# Antibody Fv design against a GYD domain-containing protein

The target was a GYD domain-containing protein from Bacteria candidate phyla.

Target sequence: MIFVSTLEIIPGNTDKALELVKKVVPPEDIKILHFLQMFGKPDFYLIFEAPNEEKAMDFILEFSPFLESSTQLGVPVEEL

Starting Fv, numbered sequentially along each chain: VH: QVQLQQSGPELVRPGASVKMSCKASGYGSSHFVMHWVKQRPGQALEWIGMIISLSDFDTLNQKFRGKATLNVDKSSNTAYMQLSSLTSEDSAVYYCARQLNSKLYWGQGTTLTVSS VL: DIQMTQSPASLSASVGETVTITCRASENIGKYLTWYQQKQGKSPQLLVYNANNLAEGVPSRFSGSGSGTQFSLKINSLQPEDFGGYFCQHDYSIPWTFGGGTKLEVK

In silico complex, binder last:
């Protein structure tokens, strides 16, 4: 399953948020497809594969100290 | 349903070290963000620091640098805090708290008494 | 560090009364304020997160409000189980800091 997350730095946490983003290592059941720092908002887009919503949430919640996230399920348009 | 089980009370001498544990169990316990908080009577609670199990990321309140060390054992879903060079000022209840987005869920606390 | 100034430090009230506890932040923390209840000898229990979101299982007589630097916790129609300690916390930036607490006692 493909998930799309927006990440927004909680104001006052820029240095720690950047440190965390650079240090992230996905678990074996998570495959990062794209991790983009944006020129503008949101601060990051994170596109990844996970087996299910529970695993996707577990991964994304580890950003929560310094970033707010919004995560949505995606399906490739060519598979419709 | 997140549950945290902290290690039992500790009675130690000044100058010693102590290592406390906080075991996460229940839904989503294999990946966690764990905070540690100190509570002394008559004082505001103090944030000690936090550790992220997945990235092995930790950070401390500057006040606790050199005092506290945070670690994780992913295989047992357990966070650890070590306090070194203990003094009477370290006598307190210490909480672990698991973060899920903007919410903290607290363990039962570990009482540390530093006495000669 | 952001300082949290909580008031009052203690409060006496009767069952059925409505009470308000306040926290002020030394700088703008947006919505990043949390309220806890702590009974004597017990761990903190989440009441409100992100200033105004009631935690699951918390009675609707509790409400949080505010943003920026001024925040309030309101308890409508006090029940016997509501007496105890209350404190605020910001999670805007590290270090996280806590208000000094409010002891709510039965009159």
């Amino acid at each position: 399953m493909i998930f799309v997350s927006t990440l927004e730095i909680i104001p006052g946490n820029t240095d720690k948020a950047l440190e965390l983003v650079k240090k992230v290592v996905p678990p074996e059941d998570i495959k990062i497809l794209h991790f983009l720092q944006m020129f503008g908002k949101p601060d990051f887009y994170l596109i990844f594969e996970a087996p299910n919503e529970e695993k996707a949430m577990d991964f994304i919640l580890e950003f929560s100290p310094f970033l707010e996230s919004s995560t949505q399920l995606g399906v490739p348009v060519e598979e419709l | 349903q997140v549950q945290l089980q902290q290690s039992g009370p500790e009675l130690v001498r000044p100058g010693a070290s102590v290592k406390m544990s906080c075991k996460a169990s229940g839904y989503g316990s294999s990946h966690f963000v764990m905070h540690w908080v100190k509570q002394r009577p008559g004082q505001a609670l103090e944030w000690i620091g936090m550790i992220i199990s997945l990235s092995d990321f930790d950070t401390l309140n500057q006040k606790f640098r050199g005092k506290a060390t945070l670690n994780v054992d992913k295989s047992s879903n357990t966070a650890y805090m070590q306090l070194s060079s203990l003094t009477s000022e370290d006598s307190a209840v210490y909480y672990c708290a698991r973060q899920l987005n903007s919410k903290l869920y607290w363990g039962q606390g570990t009482t540390l008494t530093v006495s000669s | 560090d952001i300082q949290m100034t909580q008031s009052p430090a203690s409060l006496s009230a009767s069952v059925g009364e409505t009470v308000t506890i306040t926290c002020r932040a030394s700088e703008n923390i947006g919505k990043y304020l949390t309220w806890y209840q702590q009974k004597q000898g017990k761990s903190p229990q989440l009441l409100v997160y992100n200033a105004n979101n009631l935690a699951e299982g918390v009675p609707s007589r509790f409400s949080g409000s505010g943003s920026g630097t001024q925040f309030s916790l309101k308890i409508n129609s006090l029940q016997p189980e509501d007496f105890g300690g209350y404190f605020c916390q910001h999670d805007y930036s590290i270090p996280w800091t806590f208000g000094g607490g409010t002891k709510l006692e039965v009159k």

All structures and changes in binding were predicted computationally, and none was confirmed by measurement.

## 1. Light-chain Y92G

Light-chain Y92G, in CDR-L3, was predicted to weaken binding and was dropped. Tyr92 had rested against target Pro11 and hydrogen-bonded to its backbone. Glycine kept only the main-chain hydrogen bond to target Asn13. Although light-chain Ile94 gained contact with target Phe66, this loop appeared to need a side chain reaching Pro11.

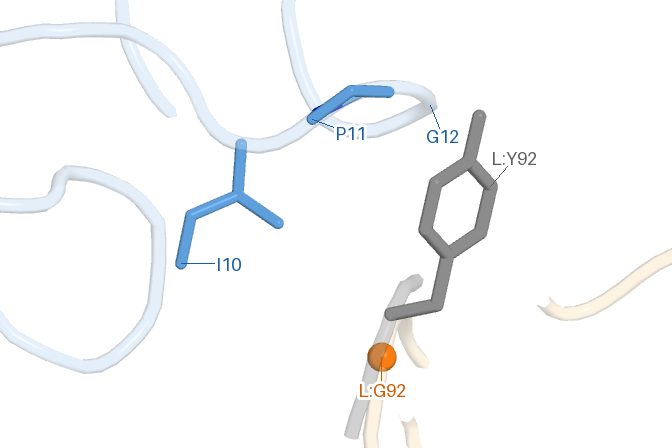
Light-chain Y92G near target Ile10, Pro11 and Gly12, with the old side chain in gray, the new in orange and target residues in blue. Here and below, any dashes link polar atoms that lie close in one sampled model; the text follows the consensus of the predictions, so the two can differ.

## 2. Light-chain Y92R

With light-chain Y92R, the candidate ranked better and became the best design so far. Arginine, which is long and donates hydrogen bonds, preserved tyrosine's interactions with target Pro11 and Asn13. Light-chain Ile94 again reached target Phe66, but it had also done so with glycine, so the contacts did not explain the gain.

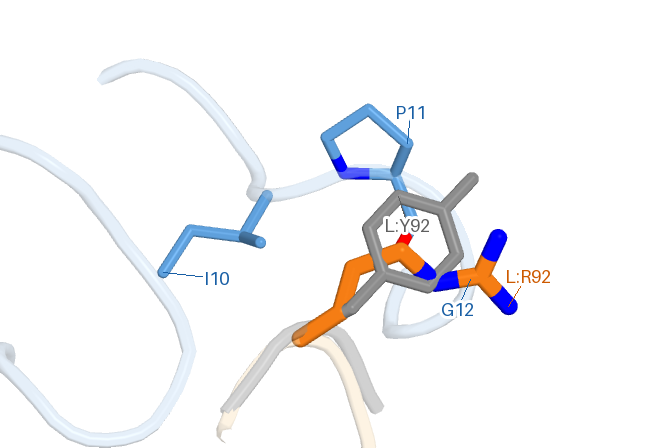
Light-chain Y92R near target Ile10, Pro11 and Gly12.

## 3. Heavy-chain S55R and Q99G, light-chain R92Y

Heavy-chain S55R and Q99G with light-chain R92Y were predicted to diminish binding sharply, and no reliable complex emerged. Ser55 in CDR-H2 had only grazed target Leu20, Lys23 and Glu62, while Gln99 in CDR-H3 had hydrogen-bonded to the backbone of target Ser64 and lain against Pro65. Crowding by Arg55 or loss of the glutamine side chain could have contributed, as could undoing Y92R.

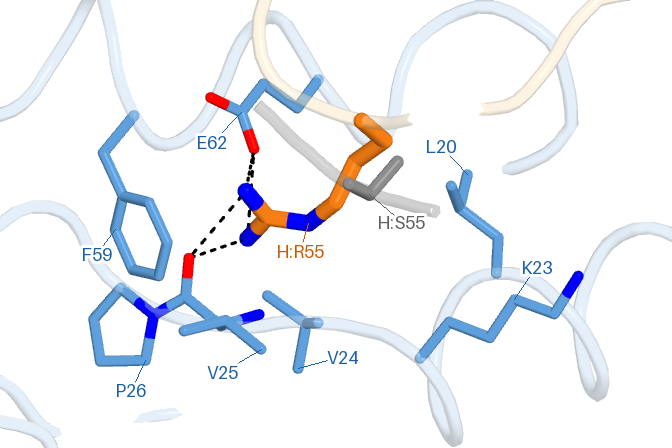
Heavy-chain S55R near target Leu20, Lys23, Phe59 and Glu62.

## 4. Heavy-chain Y27L and N101D, light-chain Y32I

The candidate carrying heavy-chain Y27L and N101D and light-chain Y32I ranked far worse, with its binding mode unresolved. Tyr27 had hydrogen-bonded to target Glu54, Asn101 had contacted target Leu61, and Tyr32 had lain against target Ile10 and Glu68, hydrogen-bonding to the latter. Neither leucine nor isoleucine can replace a hydroxyl, but no single mutation could be blamed.

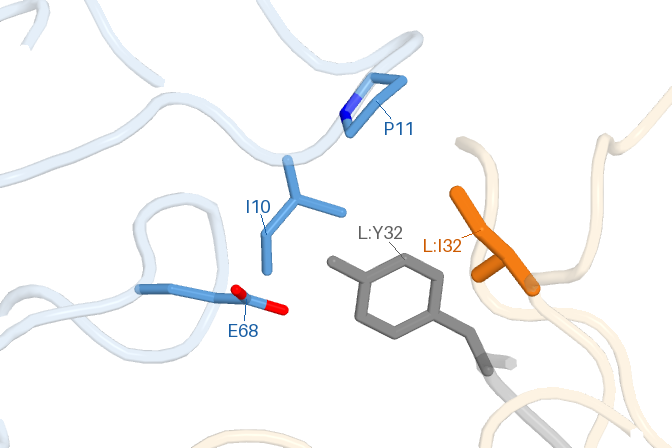
Light-chain Y32I near target Ile10, Pro11 and Glu68.

## 5. Heavy-chain H31S and L54A, light-chain K31Y

Heavy-chain H31S and L54A with light-chain K31Y left predicted binding about the same and were not kept. Ser31 traded histidine's contact with target Pro27 for a hydrogen bond to target Glu62. Ala54 lost leucine's packing against both residues, only brushing target Val25 and Glu62. Tyr31 replaced lysine's salt bridge to target Glu68 with a hydrogen bond. Gains and losses may have cancelled.

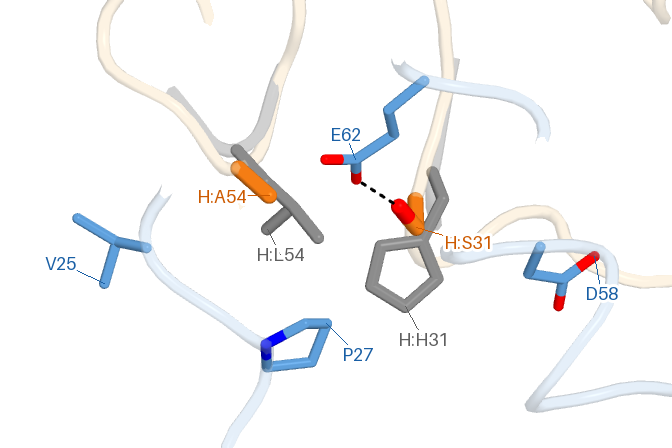
Heavy-chain L54A and H31S near target Val25, Pro27, Asp58 and Glu62.

## 6. Light-chain Y32D

Light-chain Y32D, in CDR-L1, was predicted to weaken binding greatly, and the Fv could not be placed with confidence. The mutation removed the ring that had met target Ile10 and the hydroxyl that had bonded to target Glu68. It also introduced a negative charge that Glu68 would probably repel.

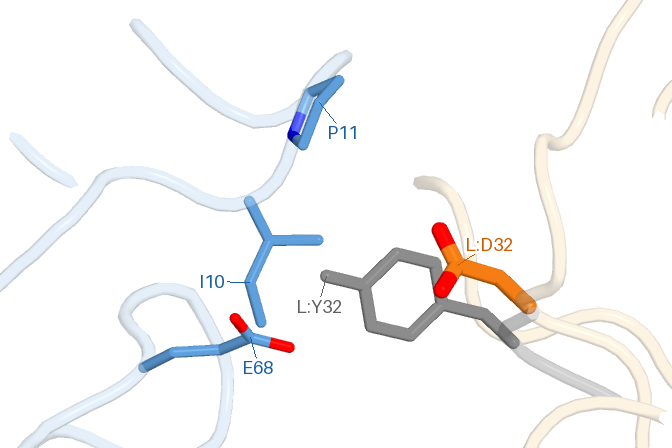
Light-chain Y32D near target Ile10, Pro11 and Glu68.

## 7. Heavy-chain I52V

Heavy-chain I52V, in CDR-H2, ranked worse and was set aside. Valine, one carbon smaller, still met target Glu62 but no longer reached Leu20. Heavy-chain Met50 lost target Phe66, while heavy-chain Phe57 and Gln99 gained packing against target Lys23 and Ser64, respectively. In this background, the lost hydrophobic contacts may have outweighed the new ones.

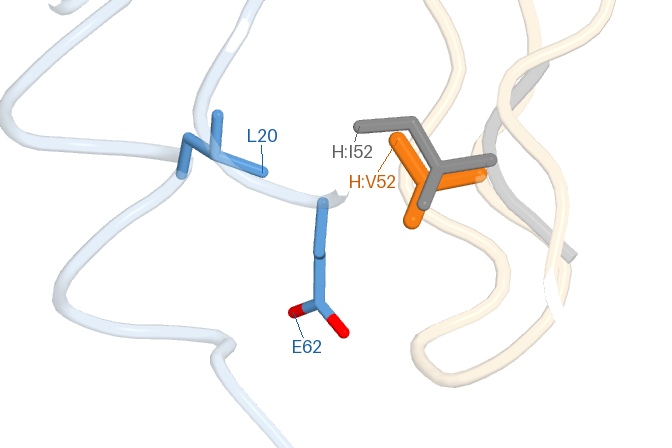
Heavy-chain I52V near target Leu20 and Glu62.

## 8. Light-chain I94F

A large drop in binding was predicted for light-chain I94F, which yielded no dependable model of the complex. Ile94 in CDR-L3 had fitted against target Lys16 and Phe66. Phenylalanine is also hydrophobic, so its larger, rigid ring was the likely problem.

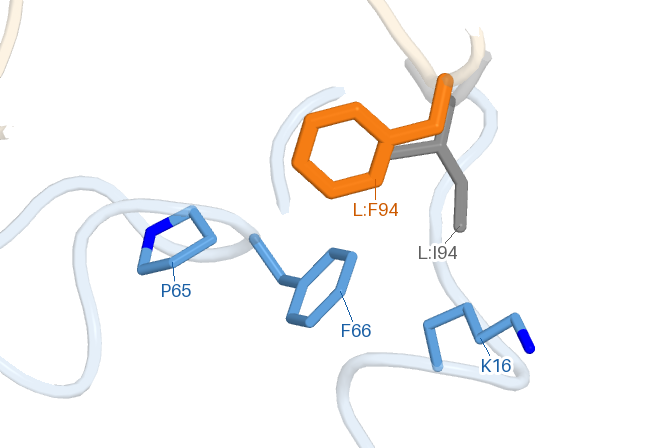
Light-chain I94F near target Lys16, Pro65 and Phe66.

## 9. Heavy-chain V33E and D56E, light-chain R92Y

Combining heavy-chain V33E and D56E with light-chain R92Y ranked far worse and left the docking uncertain. Val33 in CDR-H1 had sat against target Glu62 and Pro65, whereas Asp56 had made no consistent contact. Placing a carboxylate beside Glu62 was a plausible cause, although it was not tested apart from D56E and the return to Tyr92.

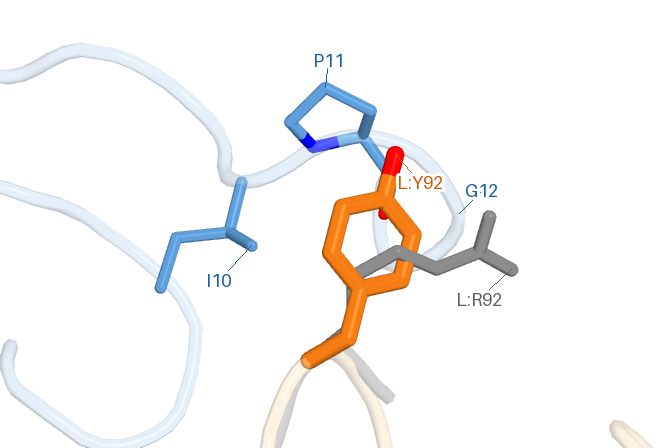
Light-chain R92Y near target Ile10, Pro11 and Gly12.

## 10. Heavy-chain S55N and T59R, light-chain Y32W

Heavy-chain S55N and T59R with light-chain Y32W were predicted to diminish binding severely, and no trustworthy interface formed. Ser55 had been marginal, but Thr59 had hydrogen-bonded to target Lys16, which arginine might repel. Tryptophan is bulkier than Tyr32 and lacks the hydroxyl that had engaged target Glu68. The individual effects remained unknown.

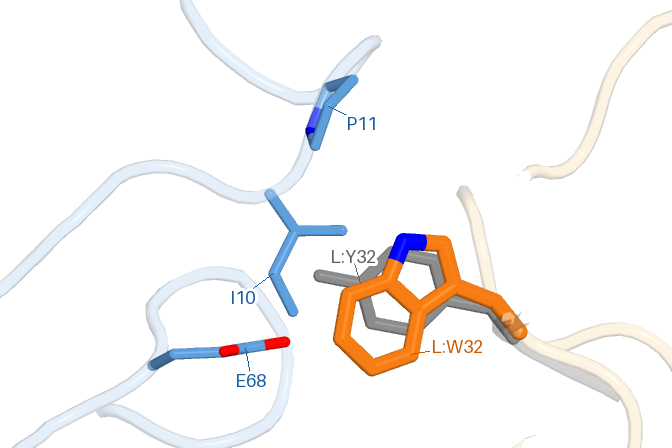
Light-chain Y32W, laid onto the earlier design's pose, near target Ile10, Pro11 and Glu68.

## 11. Heavy-chain D56W, Q99V and N101Y

Heavy-chain D56W, Q99V and N101Y together ranked far worse, without a credible bound arrangement. Valine could not supply Gln99's hydrogen bond to the target Ser64 backbone. Tyrosine added bulk where Asn101 had met target Leu61, and tryptophan enlarged a position with no stable contact. Any of these could have disturbed the fit.

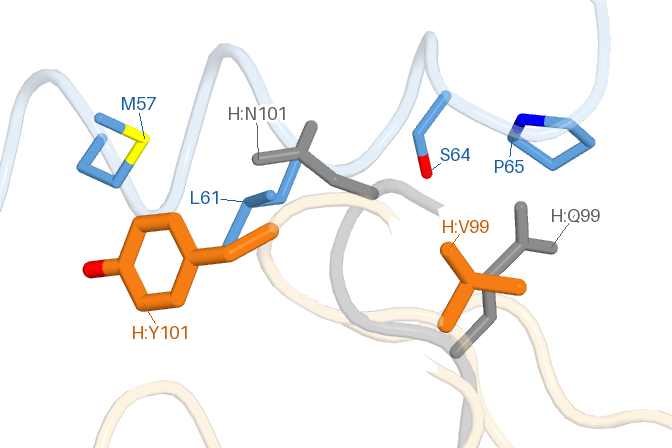
Heavy-chain N101Y and Q99V, laid onto the earlier design's pose, near target Met57, Leu61, Ser64 and Pro65.

## 12. Heavy-chain Y27L

On its own, heavy-chain Y27L was predicted to weaken binding and was rejected. Tyr27 in CDR-H1 had both leaned on target Glu54 and hydrogen-bonded to it, whereas leucine only skimmed it. That acidic residue seemed to favor a longer partner with a polar tip.

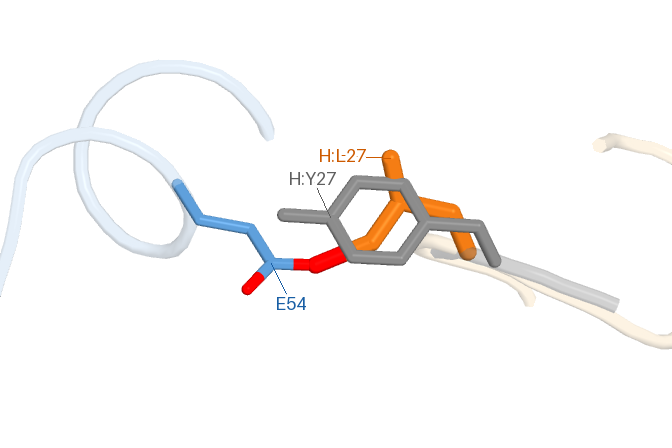
Heavy-chain Y27L near target Glu54.

## 13. Heavy-chain H31N

Heavy-chain H31N, also in CDR-H1, ranked worse and was discarded. Histidine's ring had rested on target Pro27, while asparagine made only glancing contact with target Pro27, Asp58 and Glu62. Unlike serine in candidate 5, it formed no hydrogen bond to Glu62, which may have left the lost packing uncompensated.

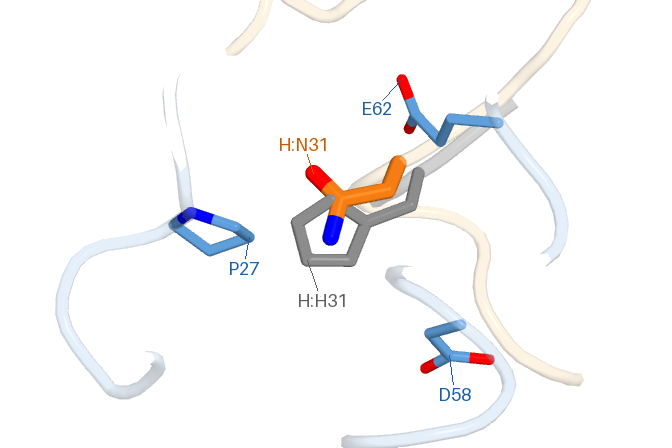
Heavy-chain H31N near target Pro27, Asp58 and Glu62.

## 14. Heavy-chain N101D

Heavy-chain N101D alone was predicted to boost binding, giving a new best design so far. Aspartate contacted target Leu61 just as the similarly sized asparagine had, so the contacts offered no explanation. Since Y27L alone had caused a smaller loss than candidate 4, this result pointed to light-chain Y32I as a likely contributor to that larger one.

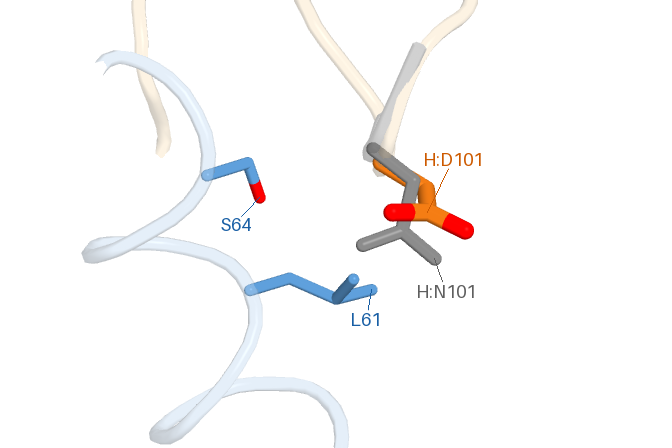
Heavy-chain N101D near target Leu61 and Ser64.

## 15. Heavy-chain I52V and L100I, light-chain D91R

Heavy-chain I52V and L100I with light-chain D91R were predicted to strengthen binding, and all three were carried forward. Val52 again lost target Leu20 and kept Glu62. Heavy-chain Phe57 gained target Lys23, while heavy-chain Phe32 and Leu54 lost their interactions with Glu62.

Neither Leu100 nor Asp91 had contacted the target consistently. Ile100 now brushed target Leu61, and Arg91 lightly touched target Ile10, Ser64 and Glu68. Replacing a negative charge with a positive one near Glu68 may have helped, but that mutation was not isolated.

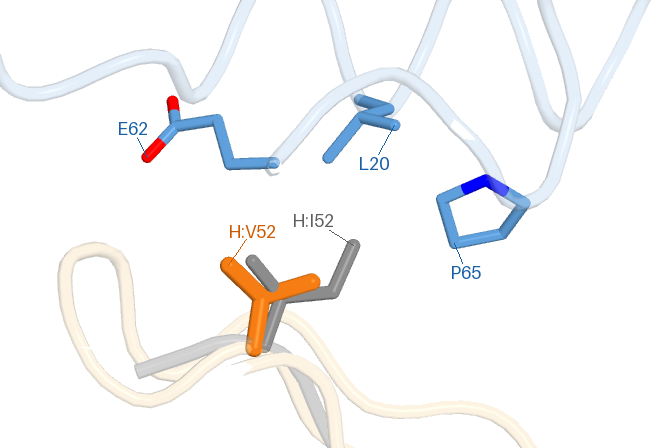
Heavy-chain I52V near target Leu20, Glu62 and Pro65.

## 16. Light-chain R92Q

Light-chain R92Q ranked level with the best design so far, and arginine stayed. Glutamine preserved the hydrogen bonds to the target Pro11 backbone and Asn13 but lost the packing against Pro11. In this background, hydrogen bonding appeared to matter more than packing or positive charge.

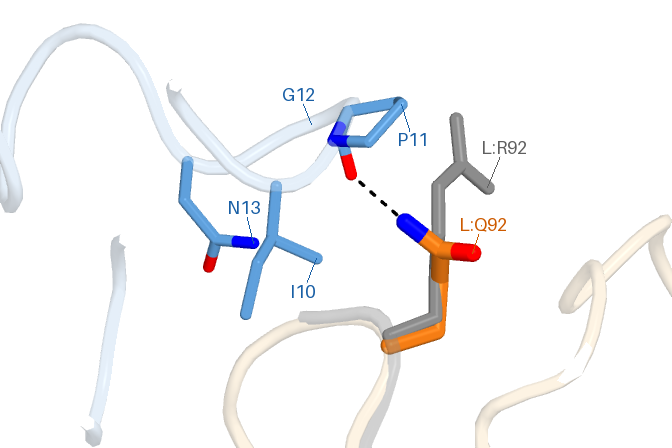
Light-chain R92Q near target Ile10, Pro11, Gly12 and Asn13.

## 17. Heavy-chain V52I

The reversion heavy-chain V52I made little difference to predicted binding, so valine was retained. Isoleucine recovered target Leu20, and heavy-chain His31 and Leu54 regained target Pro27 and Glu62, respectively. Heavy-chain Phe57 lost target Lys23, and heavy-chain Gln99 exchanged packing against target Ser64 for a hydrogen bond. The gain in candidate 15 therefore probably came from L100I, D91R or both.

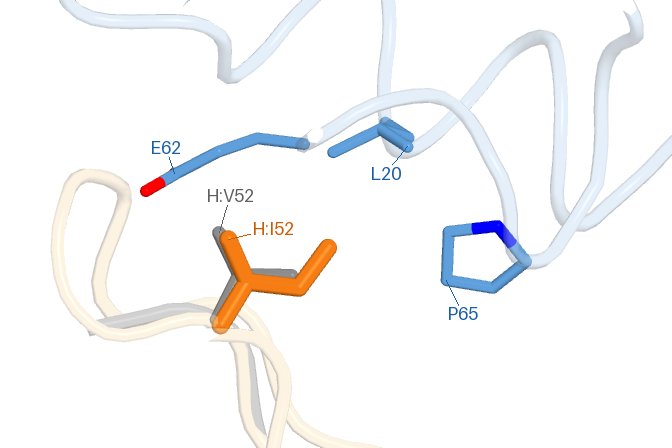
Heavy-chain V52I near target Leu20, Glu62 and Pro65.

## 18. Heavy-chain G28D

Heavy-chain G28D, in CDR-H1, ranked about the same and was not adopted. Glycine had scarcely reached target Asp58, and aspartate put a like charge close to it. Heavy-chain Phe32 regained a backbone hydrogen bond to target Glu62, and heavy-chain Leu54 met that residue again, perhaps offsetting the repulsion.

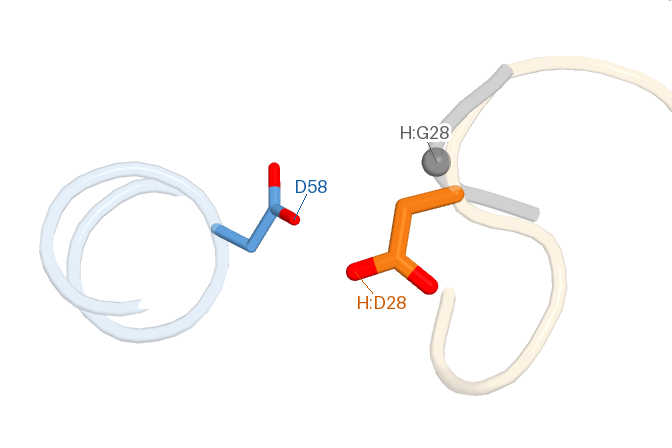
Heavy-chain G28D near target Asp58.

## Final design

Candidate 15 was the best overall. It carried heavy-chain I52V, L100I and N101D and light-chain D91R and Y92R, ranked far better than the start, and had a confidently predicted interface.

Final sequence: VH: QVQLQQSGPELVRPGASVKMSCKASGYGSSHFVMHWVKQRPGQALEWIGMIVSLSDFDTLNQKFRGKATLNVDKSSNTAYMQLSSLTSEDSAVYYCARQIDSKLYWGQGTTLTVSS VL: DIQMTQSPASLSASVGETVTITCRASENIGKYLTWYQQKQGKSPQLLVYNANNLAEGVPSRFSGSGSGTQFSLKINSLQPEDFGGYFCQHRRSIPWTFGGGTKLEVK

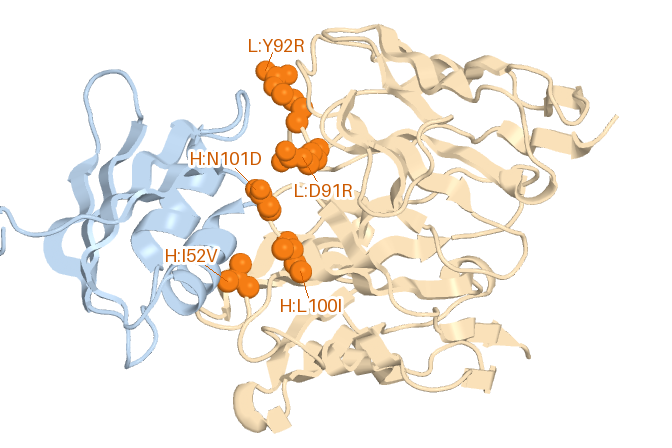
The final complex, with the target in pale blue, the binder in pale orange and side chains differing from the start as orange spheres.

## What the predictions favored

On the light chain, the predictions favored Tyr32 against target Ile10 and Glu68, an aliphatic Ile94 against target Lys16 and Phe66, and a long hydrogen-bond donor at position 92 for the target Pro11 backbone. Light-chain Lys31 paired with Glu68, and Arg91 nearby was part of an improved combination.

On the heavy chain, hydrophobic Val33, Met50, Val52, Leu54 and Phe57 covered the target surface around Leu20, Pro27, Glu62, Pro65 and Phe66. Polar Thr59 and Gln99 hydrogen-bonded to target Lys16 and the Ser64 backbone, respectively. Aspartate was preferred to asparagine at position 101, beside target Leu61. In CDR-H1, Tyr27 was preferred to leucine and His31 to asparagine.

The clearest changes to avoid were in the light chain: aspartate at position 32, phenylalanine at 94 and glycine at 92. Replacing heavy-chain Gln99, or putting glutamate at heavy-chain 33 or arginine at 59, also looked unfavorable, although these were tested only in combination.